The target was an anti-sigma factor antagonist from Sphingomonadales.

Target sequence: MTASGPDDDIALIDVDVDRLDAAAAPALKARLQARLDGSARKILLNLERVSFMDSTGLGVLVSLIKMLGKDGAIAVTGVQPPVRRLFELTRLDTVFRMASGIEEGKAALRG

Starting minibinder: SPEEQRRLKERKYPIYLKRIRELGSKIPDPELRRRAVERTERLLEKALRESGTIYEFIADYPNAMGKLAEVVMQNQ

Co-folded model of the target and the binder:
């Protein structure tokens, strides 16, 4: 797929678990790797189902930053209050673009 | 250059160290605070040594902070 429109190179990833922890982390990491093998450089993570995250789950998101490198961009949406607090305390919110919804997330990545 | 990347990381390191200590100060129990802060400082020091670029180091900081943040959330 050739990225020719404003949204063509944005990979939307729905994180379809209630708890993003050590049990869920390997499957999410595999999905992220598969999307990056498809040449995606802009990732929108939809966390609307995620009501809990621990440091293991956060580590997977950090590994996404490293896999993308300096040329990539990441936005997140659907961040529930407990997860938002974890992002704020760890300052991950300064690395990811925080968006209120999918369309805002896509707009942030169009940069 | 590797030398420029080291300088950039070293400028960030004291800023991150201060933030670790500020976050740890939210833990009321002194012994739990000490252990959690020391663990996080060791992870940050490891990230300083092992990251190749400032970009990697900046990404490693939230990763090092994760367990400390959990302790803070559980003890407030």
């Amino acid at each position: 797929m050739t990225a020719s429109g404003p949204d063509d190179d944005i990979a939307l990833i729905d994180v379809d678990v209630d708890r993003l922890d050590a049990a869920a982390a390997p499957a999410l990491k595999a999905r992220l790797q598969a999307r990056l093998d498809g040449s995606a450089r802009k990732i929108l993570l939809n966390l609307e189902r995620v009501s809990f995250m621990d440091s293991t789950g956060l580590g997977v998101l950090v590994s996404l930053i490293k896999m993308l490198g300096k040329d990539g961009a990441i936005a997140v949406t659907g961040v529930q209050p407990p997860v938002r607090r974890l992002f704020e305390l760890t300052r991950l919110d300064t690395v990811f673009r925080m968006a209120s919804g999918i369309e805002e997330g896509k707009a942030a990545l169009r940069g | 250059s590797p030398e420029e990347q080291r300088r950039l990381k070293e400028r960030k390191y004291p800023i991150y160290l201060k933030r670790i200590r500020e976050l740890g100060s939210k833990i009321p129990d002194p012994e739990l605070r000490r252990r959690a802060v020391e663990r996080t400082e060791r992870l940050l020091e490891k990230a300083l040594r092992e990251s190749g670029t400032i970009y990697e180091f900046i990404a490693d900081y939230p990763n090092a902070m994760g367990k400390l943040a959990e302790v803070v959330m559980q003890n407030q």

All structures and changes in binding described here were predicted by computation, and none was checked by experiment.

## Step 1: Met65 and Met73

The replacements Met65→Leu + Met73→Val, in the binder's third helix, ranked far worse than the starting design, which remained the incumbent. Leu65 rested against target Thr90 as the methionine had. Met73 had lain across target Arg85, Leu86 and Leu89, whereas the shorter valine only grazed Arg85 and Leu89. Lost reach was a plausible cause, although the two replacements were not tested apart.

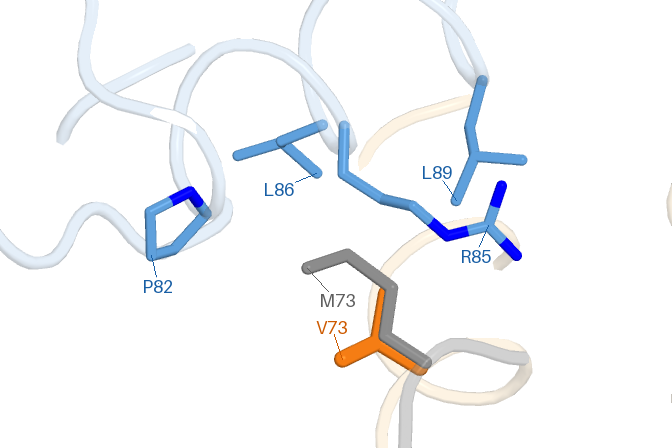
Met73→Val beside target Pro82, Arg85, Leu86 and Leu89, with the old side chain gray, the new one orange and target residues blue. Throughout, dashed lines are the polar contacts of just the one model drawn; a bond that most other predictions lack is treated as absent in the text.

## Step 2: Arg39

Arg39→Glu, in the binder's second helix, left the ranking essentially unchanged and was not kept. Neither side chain made lasting contact with the target, which probably explained why reversing the charge mattered so little.

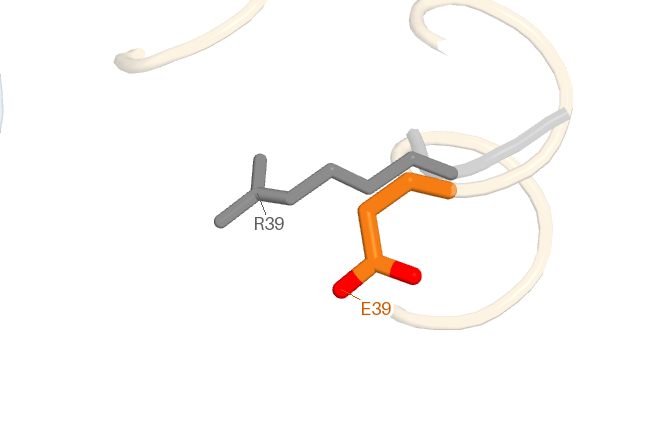
Arg39→Glu, with no target residue near enough to be drawn.

## Step 3: Arg19

With Arg19→Ile in its first helix, the binder ranked far worse. The arginine had sat near target Arg91, another positive charge, and isoleucine only brushed that residue. Binder Pro62 also gained contact with target Val62. Removing a repulsion and adding packing would ordinarily be expected to help, so the contacts did not explain the drop.

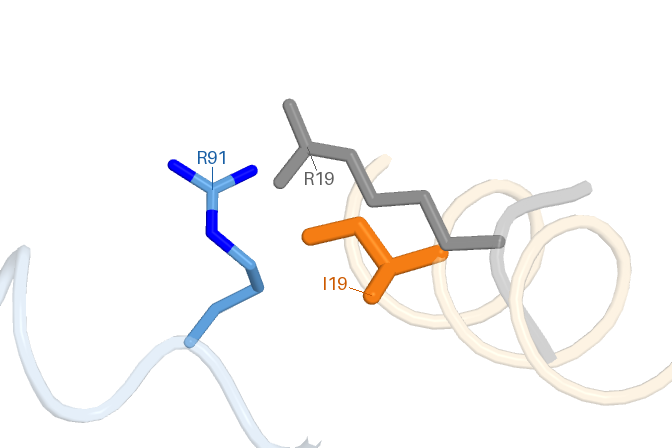
Arg19→Ile beside target Arg91.

## Step 4: Met65

Met65→Tyr, in the third helix, ranked far below the incumbent. Methionine had packed against target Thr90, but the tyrosine variant could not be placed reliably on the target. A rigid ring with a polar tip may have fitted poorly where a flexible, nonpolar chain had lain.

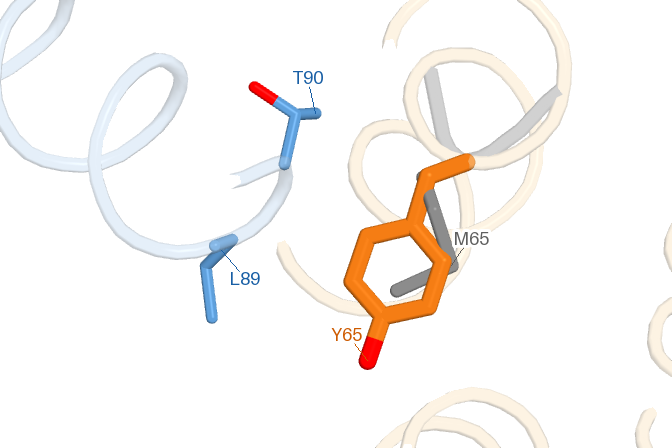
Met65→Tyr with target Leu89 and Thr90.

## Step 5: Leu23 and Met73

Leu23→Phe + Met73→Phe, in the first and third helices, ranked much worse. Both original side chains had touched target Leu89, and Met73 had also reached target Arg85 and Leu86. No dependable arrangement of the complex emerged for the variant. The rings may have crowded this shared patch, but either one could have been responsible.

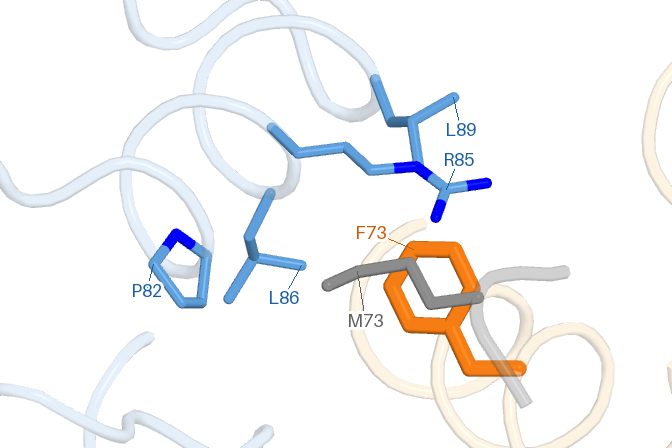
Met73→Phe with target Pro82, Arg85, Leu86 and Leu89.

## Step 6: Arg19 and Met73

The binder carrying Arg19→Ser + Met73→Glu ranked far worse. Its position on the target was too uncertain to assign new contacts. Serine removed the positive charge near target Arg91, while glutamate put a negative charge where methionine had covered target Leu86 and Leu89. Burying a carboxylate against leucines could have been costly even with target Arg85 nearby, though the change at position 19 may also have contributed.

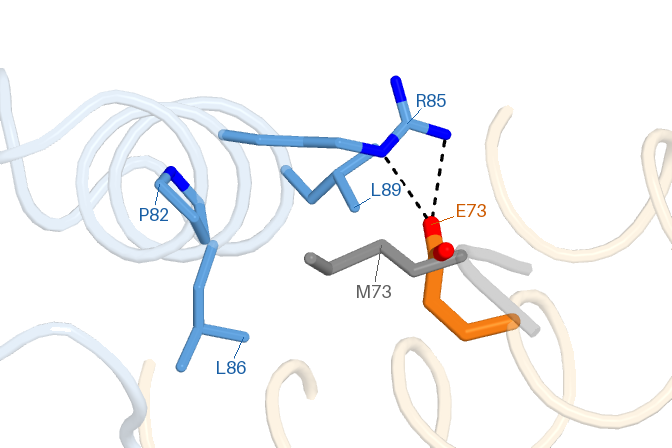
Met73→Glu with target Pro82, Arg85, Leu86 and Leu89.

## Step 7: Gly66

Gly66→Leu, in the third helix, ranked far worse. Glycine had made only glancing contact with target Ser55, Leu86 and Thr90. Leucine reached target Leu58, and binder Arg19 settled against target Arg91. However, binder Met73 lost its packing with target Arg85, and binder Glu70 no longer lay close to target Asp54. These shifts suggested that the added bulk disturbed the seating of the helix.

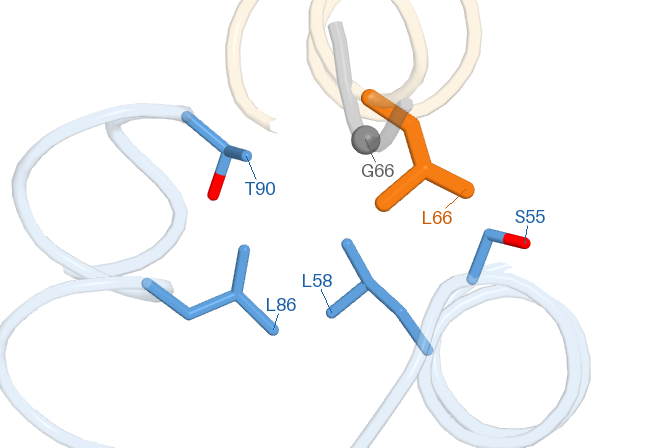
Gly66→Leu among target Ser55, Leu58, Leu86 and Thr90.

## Step 8: Ala59 and Gln76

Ala59→Met + Gln76→Val, in the third helix and at the binder's C-terminus, ranked about level with the incumbent and was not adopted. Methionine kept alanine's contact with target Ile65 and extended to target Lys66 and Val95. Valine gave up glutamine's hydrogen bond to target Arg85 and found no stable partner. A gain and a loss may have cancelled, or both may have been minor.

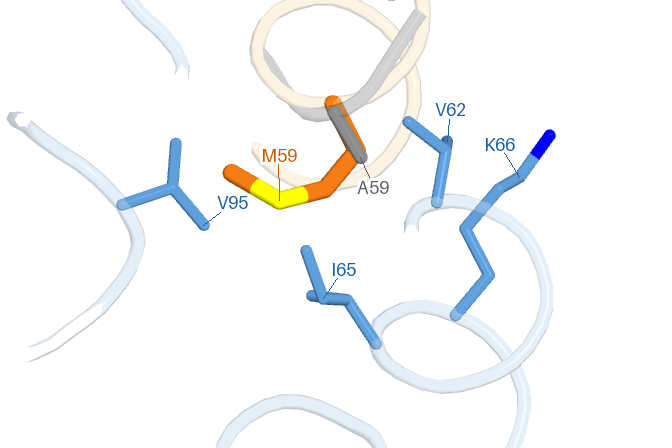
Ala59→Met with target Val62, Ile65, Lys66 and Val95.

## Step 9: Glu41 and Asn63

Glu41→Lys + Asn63→Ala ranked better, and this design became the incumbent. Position 41, in the second helix, had no persistent target contact before or after. In the third helix, Ala63 lay against target Val62 as asparagine had. Alanine favors helices and spares a nonpolar neighbor a polar amide, which may have helped, but the improvement could not be assigned to either replacement alone.

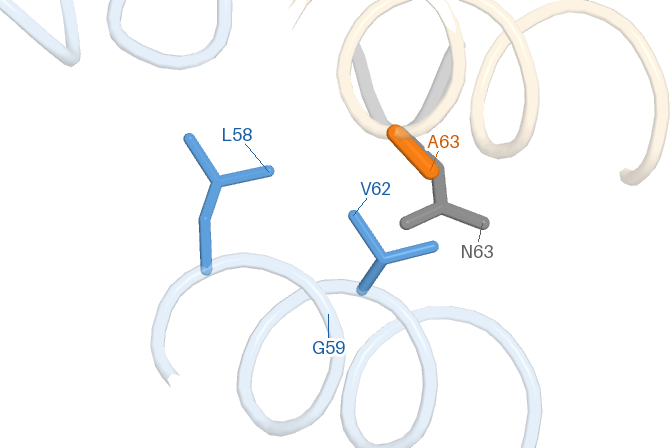
Asn63→Ala with target Leu58, Gly59 and Val62.

## Step 10: Leu23 and Arg39

Adding Leu23→Val + Arg39→Glu gave a design that ranked better, and both were carried forward. Val23 retained the contact with target Leu89, while position 39 stayed off the interface. Binder Lys26 and Val72 now also met Leu89, and binder Arg19 formed a hydrogen bond to the backbone of target Glu88.

The smaller valine may have let its neighbors close around Leu89. The neutral result for Arg39→Glu in step 2 fitted that reading, although it came from an earlier incumbent.

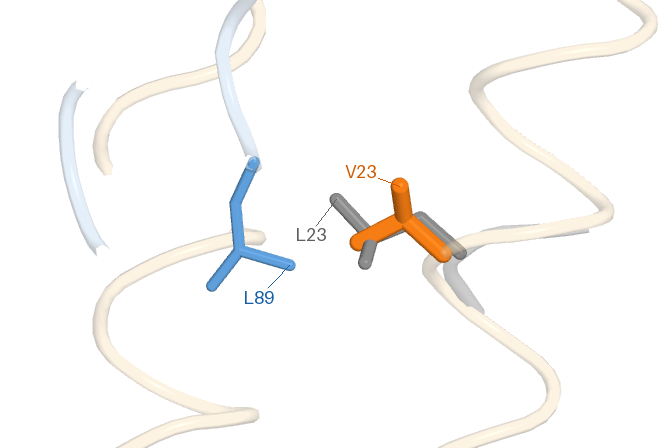
Leu23→Val beside target Leu89.

## Step 11: Lys67

Lys67→Arg, in the third helix, made little difference to the ranking, so lysine stayed. Arginine pressed against target Ser55, which lysine had only skimmed. The charge was conserved, and fuller contact with this small polar residue apparently added little.

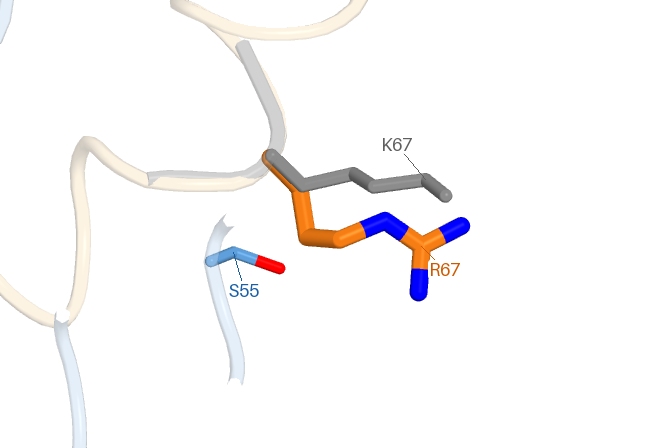
Lys67→Arg beside target Ser55.

## Step 12: Pro62

Pro62→Tyr, in the binder's third helix, ranked better and entered the incumbent. Proline had packed against target Thr90 and Leu92. Tyrosine kept those partners and added target Val62 and Val95, so its ring probably filled this largely nonpolar patch more completely. Removing a proline may also have eased the helix.

Elsewhere, binder Glu56, Ile58 and Lys67 gained packing with target Lys66, Ile65 and Ser55, respectively. Binder Val23 came away from target Leu89, and binder Arg19 and Tyr55 lost hydrogen bonds to the target backbone at Glu88 and Ile65.

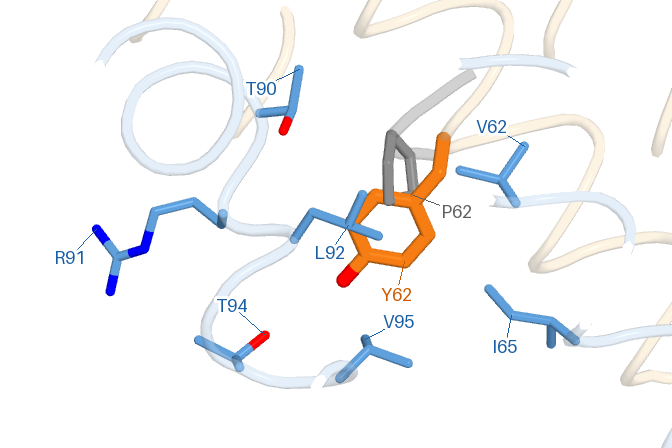
Pro62→Tyr among target Val62, Ile65, Thr90, Leu92 and Val95.

## Step 13: Glu56

Glu56→Gln, in the third helix, ranked about the same and was set aside. Glutamate had leaned on target Lys66, while glutamine scarcely reached it, and binder Tyr55 lost contact with target Ile65. A negative charge beside that lysine therefore seemed dispensable.

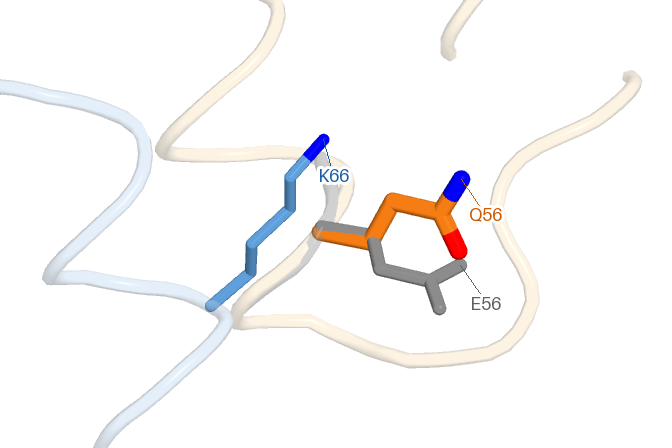
Glu56→Gln beside target Lys66.

## Step 14: Ile58

The ranking hardly moved with Ile58→His in the third helix, and the incumbent stood. Histidine only brushed target Ile65, where isoleucine had packed, and binder Tyr55 lost its contact there too. Binder Tyr62 reached Ile65 instead, and binder Arg19 hydrogen-bonded to the backbone of target Leu89, which may have compensated.

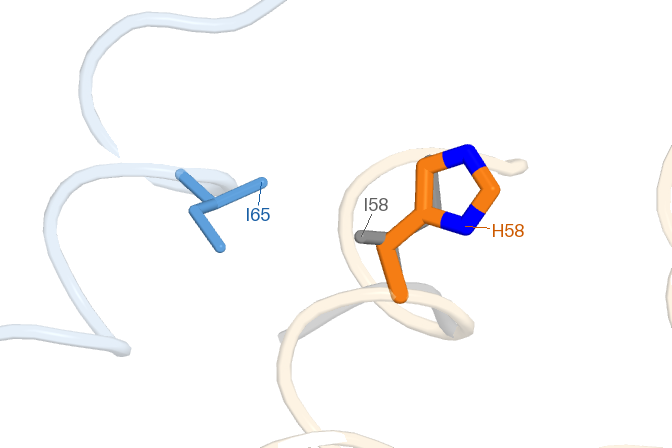
Ile58→His beside target Ile65.

## Step 15: Arg19

Arg19→Ile, now made on the current incumbent, ranked about the same and was not kept. Here the arginine only grazed target Arg91, and isoleucine packed against it. The same replacement had ranked far worse in step 3, so its effect appeared to depend on the rest of the binder.

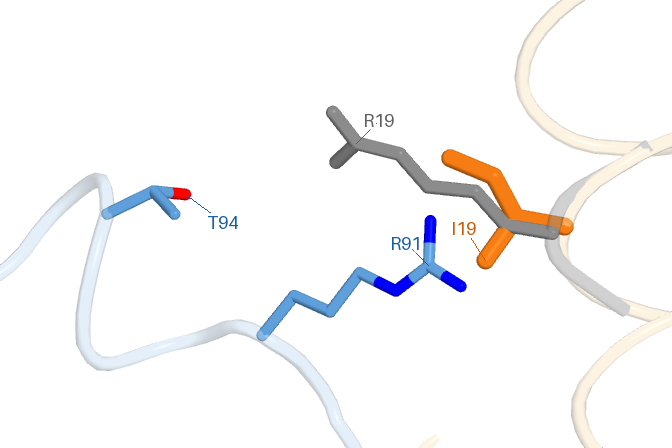
Arg19→Ile with target Arg91 and Thr94.

## Step 16: Arg19 and Gly52

Arg19→Ile + Gly52→Lys ranked on a par with the incumbent, which was retained. Arginine's faint contact with target Arg91 disappeared, and isoleucine found no lasting partner. Position 52, in a binder loop, made no stable contact as either residue. Neither site seemed to contribute much to this interface.

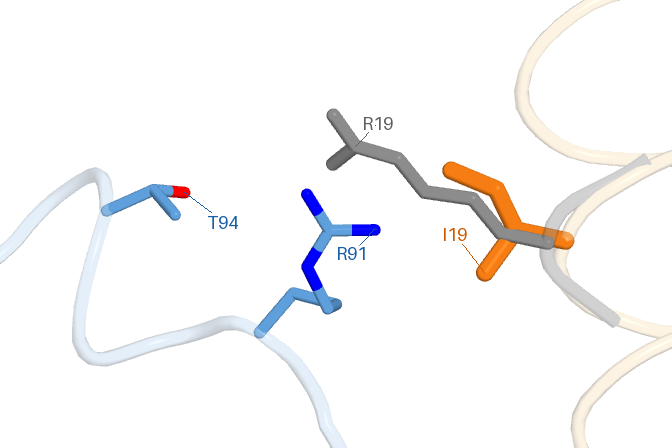
Arg19→Ile shown with target Arg91 and Thr94.

## Step 17: Ala69 and Met73

Ala69→Glu + Met73→Trp, both in the third helix, ranked far worse. Ala69 and Met73 had both rested on target Leu89, with Met73 also covering target Arg85 and Leu86. The variant had no trustworthy placement on the target. A charge against Leu89, an oversized ring, or both could have spoiled the fit.

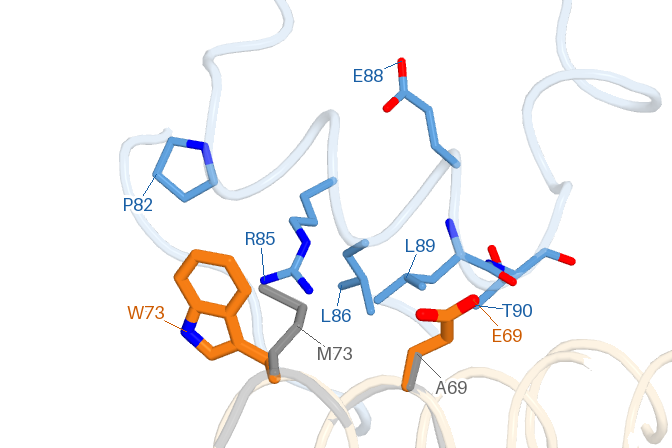
Ala69→Glu + Met73→Trp laid onto the earlier design's pose, with target Pro82, Arg85, Leu86, Glu88, Leu89 and Thr90.

## Step 18: Tyr62 and Met73

With Tyr62→Trp + Met73→Trp in the third helix, the design ranked much worse. Trp62 kept tyrosine's partners and added target Arg91, and binder Val23 regained target Leu89. Trp73, however, held only target Arg85, losing Leu86 and Leu89, and binder Gln76 lost its hydrogen bond to Arg85. The losses pointed toward position 73, although neither replacement was tested alone.

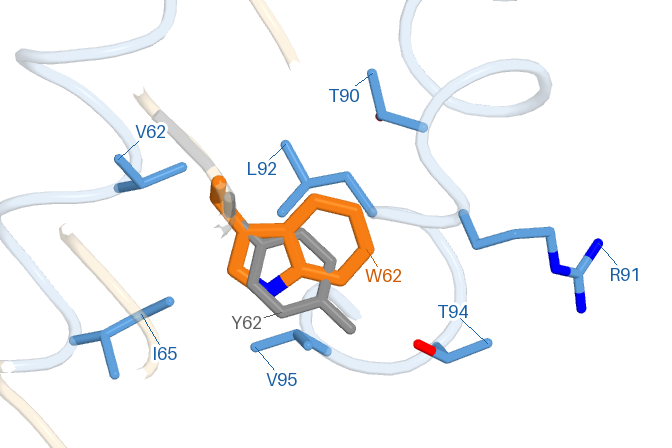
Tyr62→Trp among target Val62, Thr90, Arg91, Leu92 and Val95.

## The final design and the target's preferences

The best design overall came from step 12. It carried Leu23→Val + Arg39→Glu + Glu41→Lys + Pro62→Tyr + Asn63→Ala, ranked far better than the start and had a confidently predicted interface.

Final sequence: SPEEQRRLKERKYPIYLKRIREVGSKIPDPELRRRAVEETKRLLEKALRESGTIYEFIADYYAAMGKLAEVVMQNQ

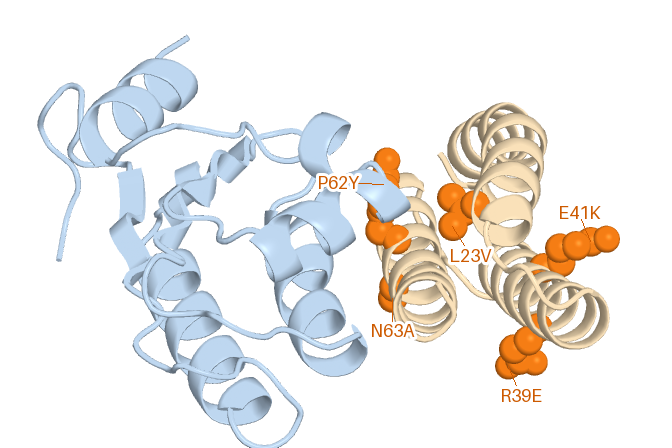
The final complex, with the target pale blue, the binder pale orange and side chains that differ from the start as orange spheres.

The predictions favored an interface carried by the binder's third helix, with tyrosine at position 62 spread over target Val62, Thr90, Leu92 and Val95, and a flexible methionine at 73 across target Arg85, Leu86 and Leu89. Every variant lacking Met73 ranked far worse, though each also had a second replacement. Between these sites, the best design had small residues at 63, 66 and 69, and methionine at 65 against target Thr90. Binder Lys26, Ala69 and Val72 gathered around target Leu89, with a compact valine at binder position 23.

Toward the edges, binder Tyr55 and Ile58 covered target Ile65, while binder Glu70 and Gln76 hydrogen-bonded to target Ser55 and Arg85, respectively. The replacements tried at binder positions 56, 58 and 67 were tolerated without gain. The predictions disfavored tyrosine at 65 and leucine at 66 and, on the weaker evidence of paired replacements, phenylalanine at 23, glutamate at 69, and short, charged or aromatic side chains at 73.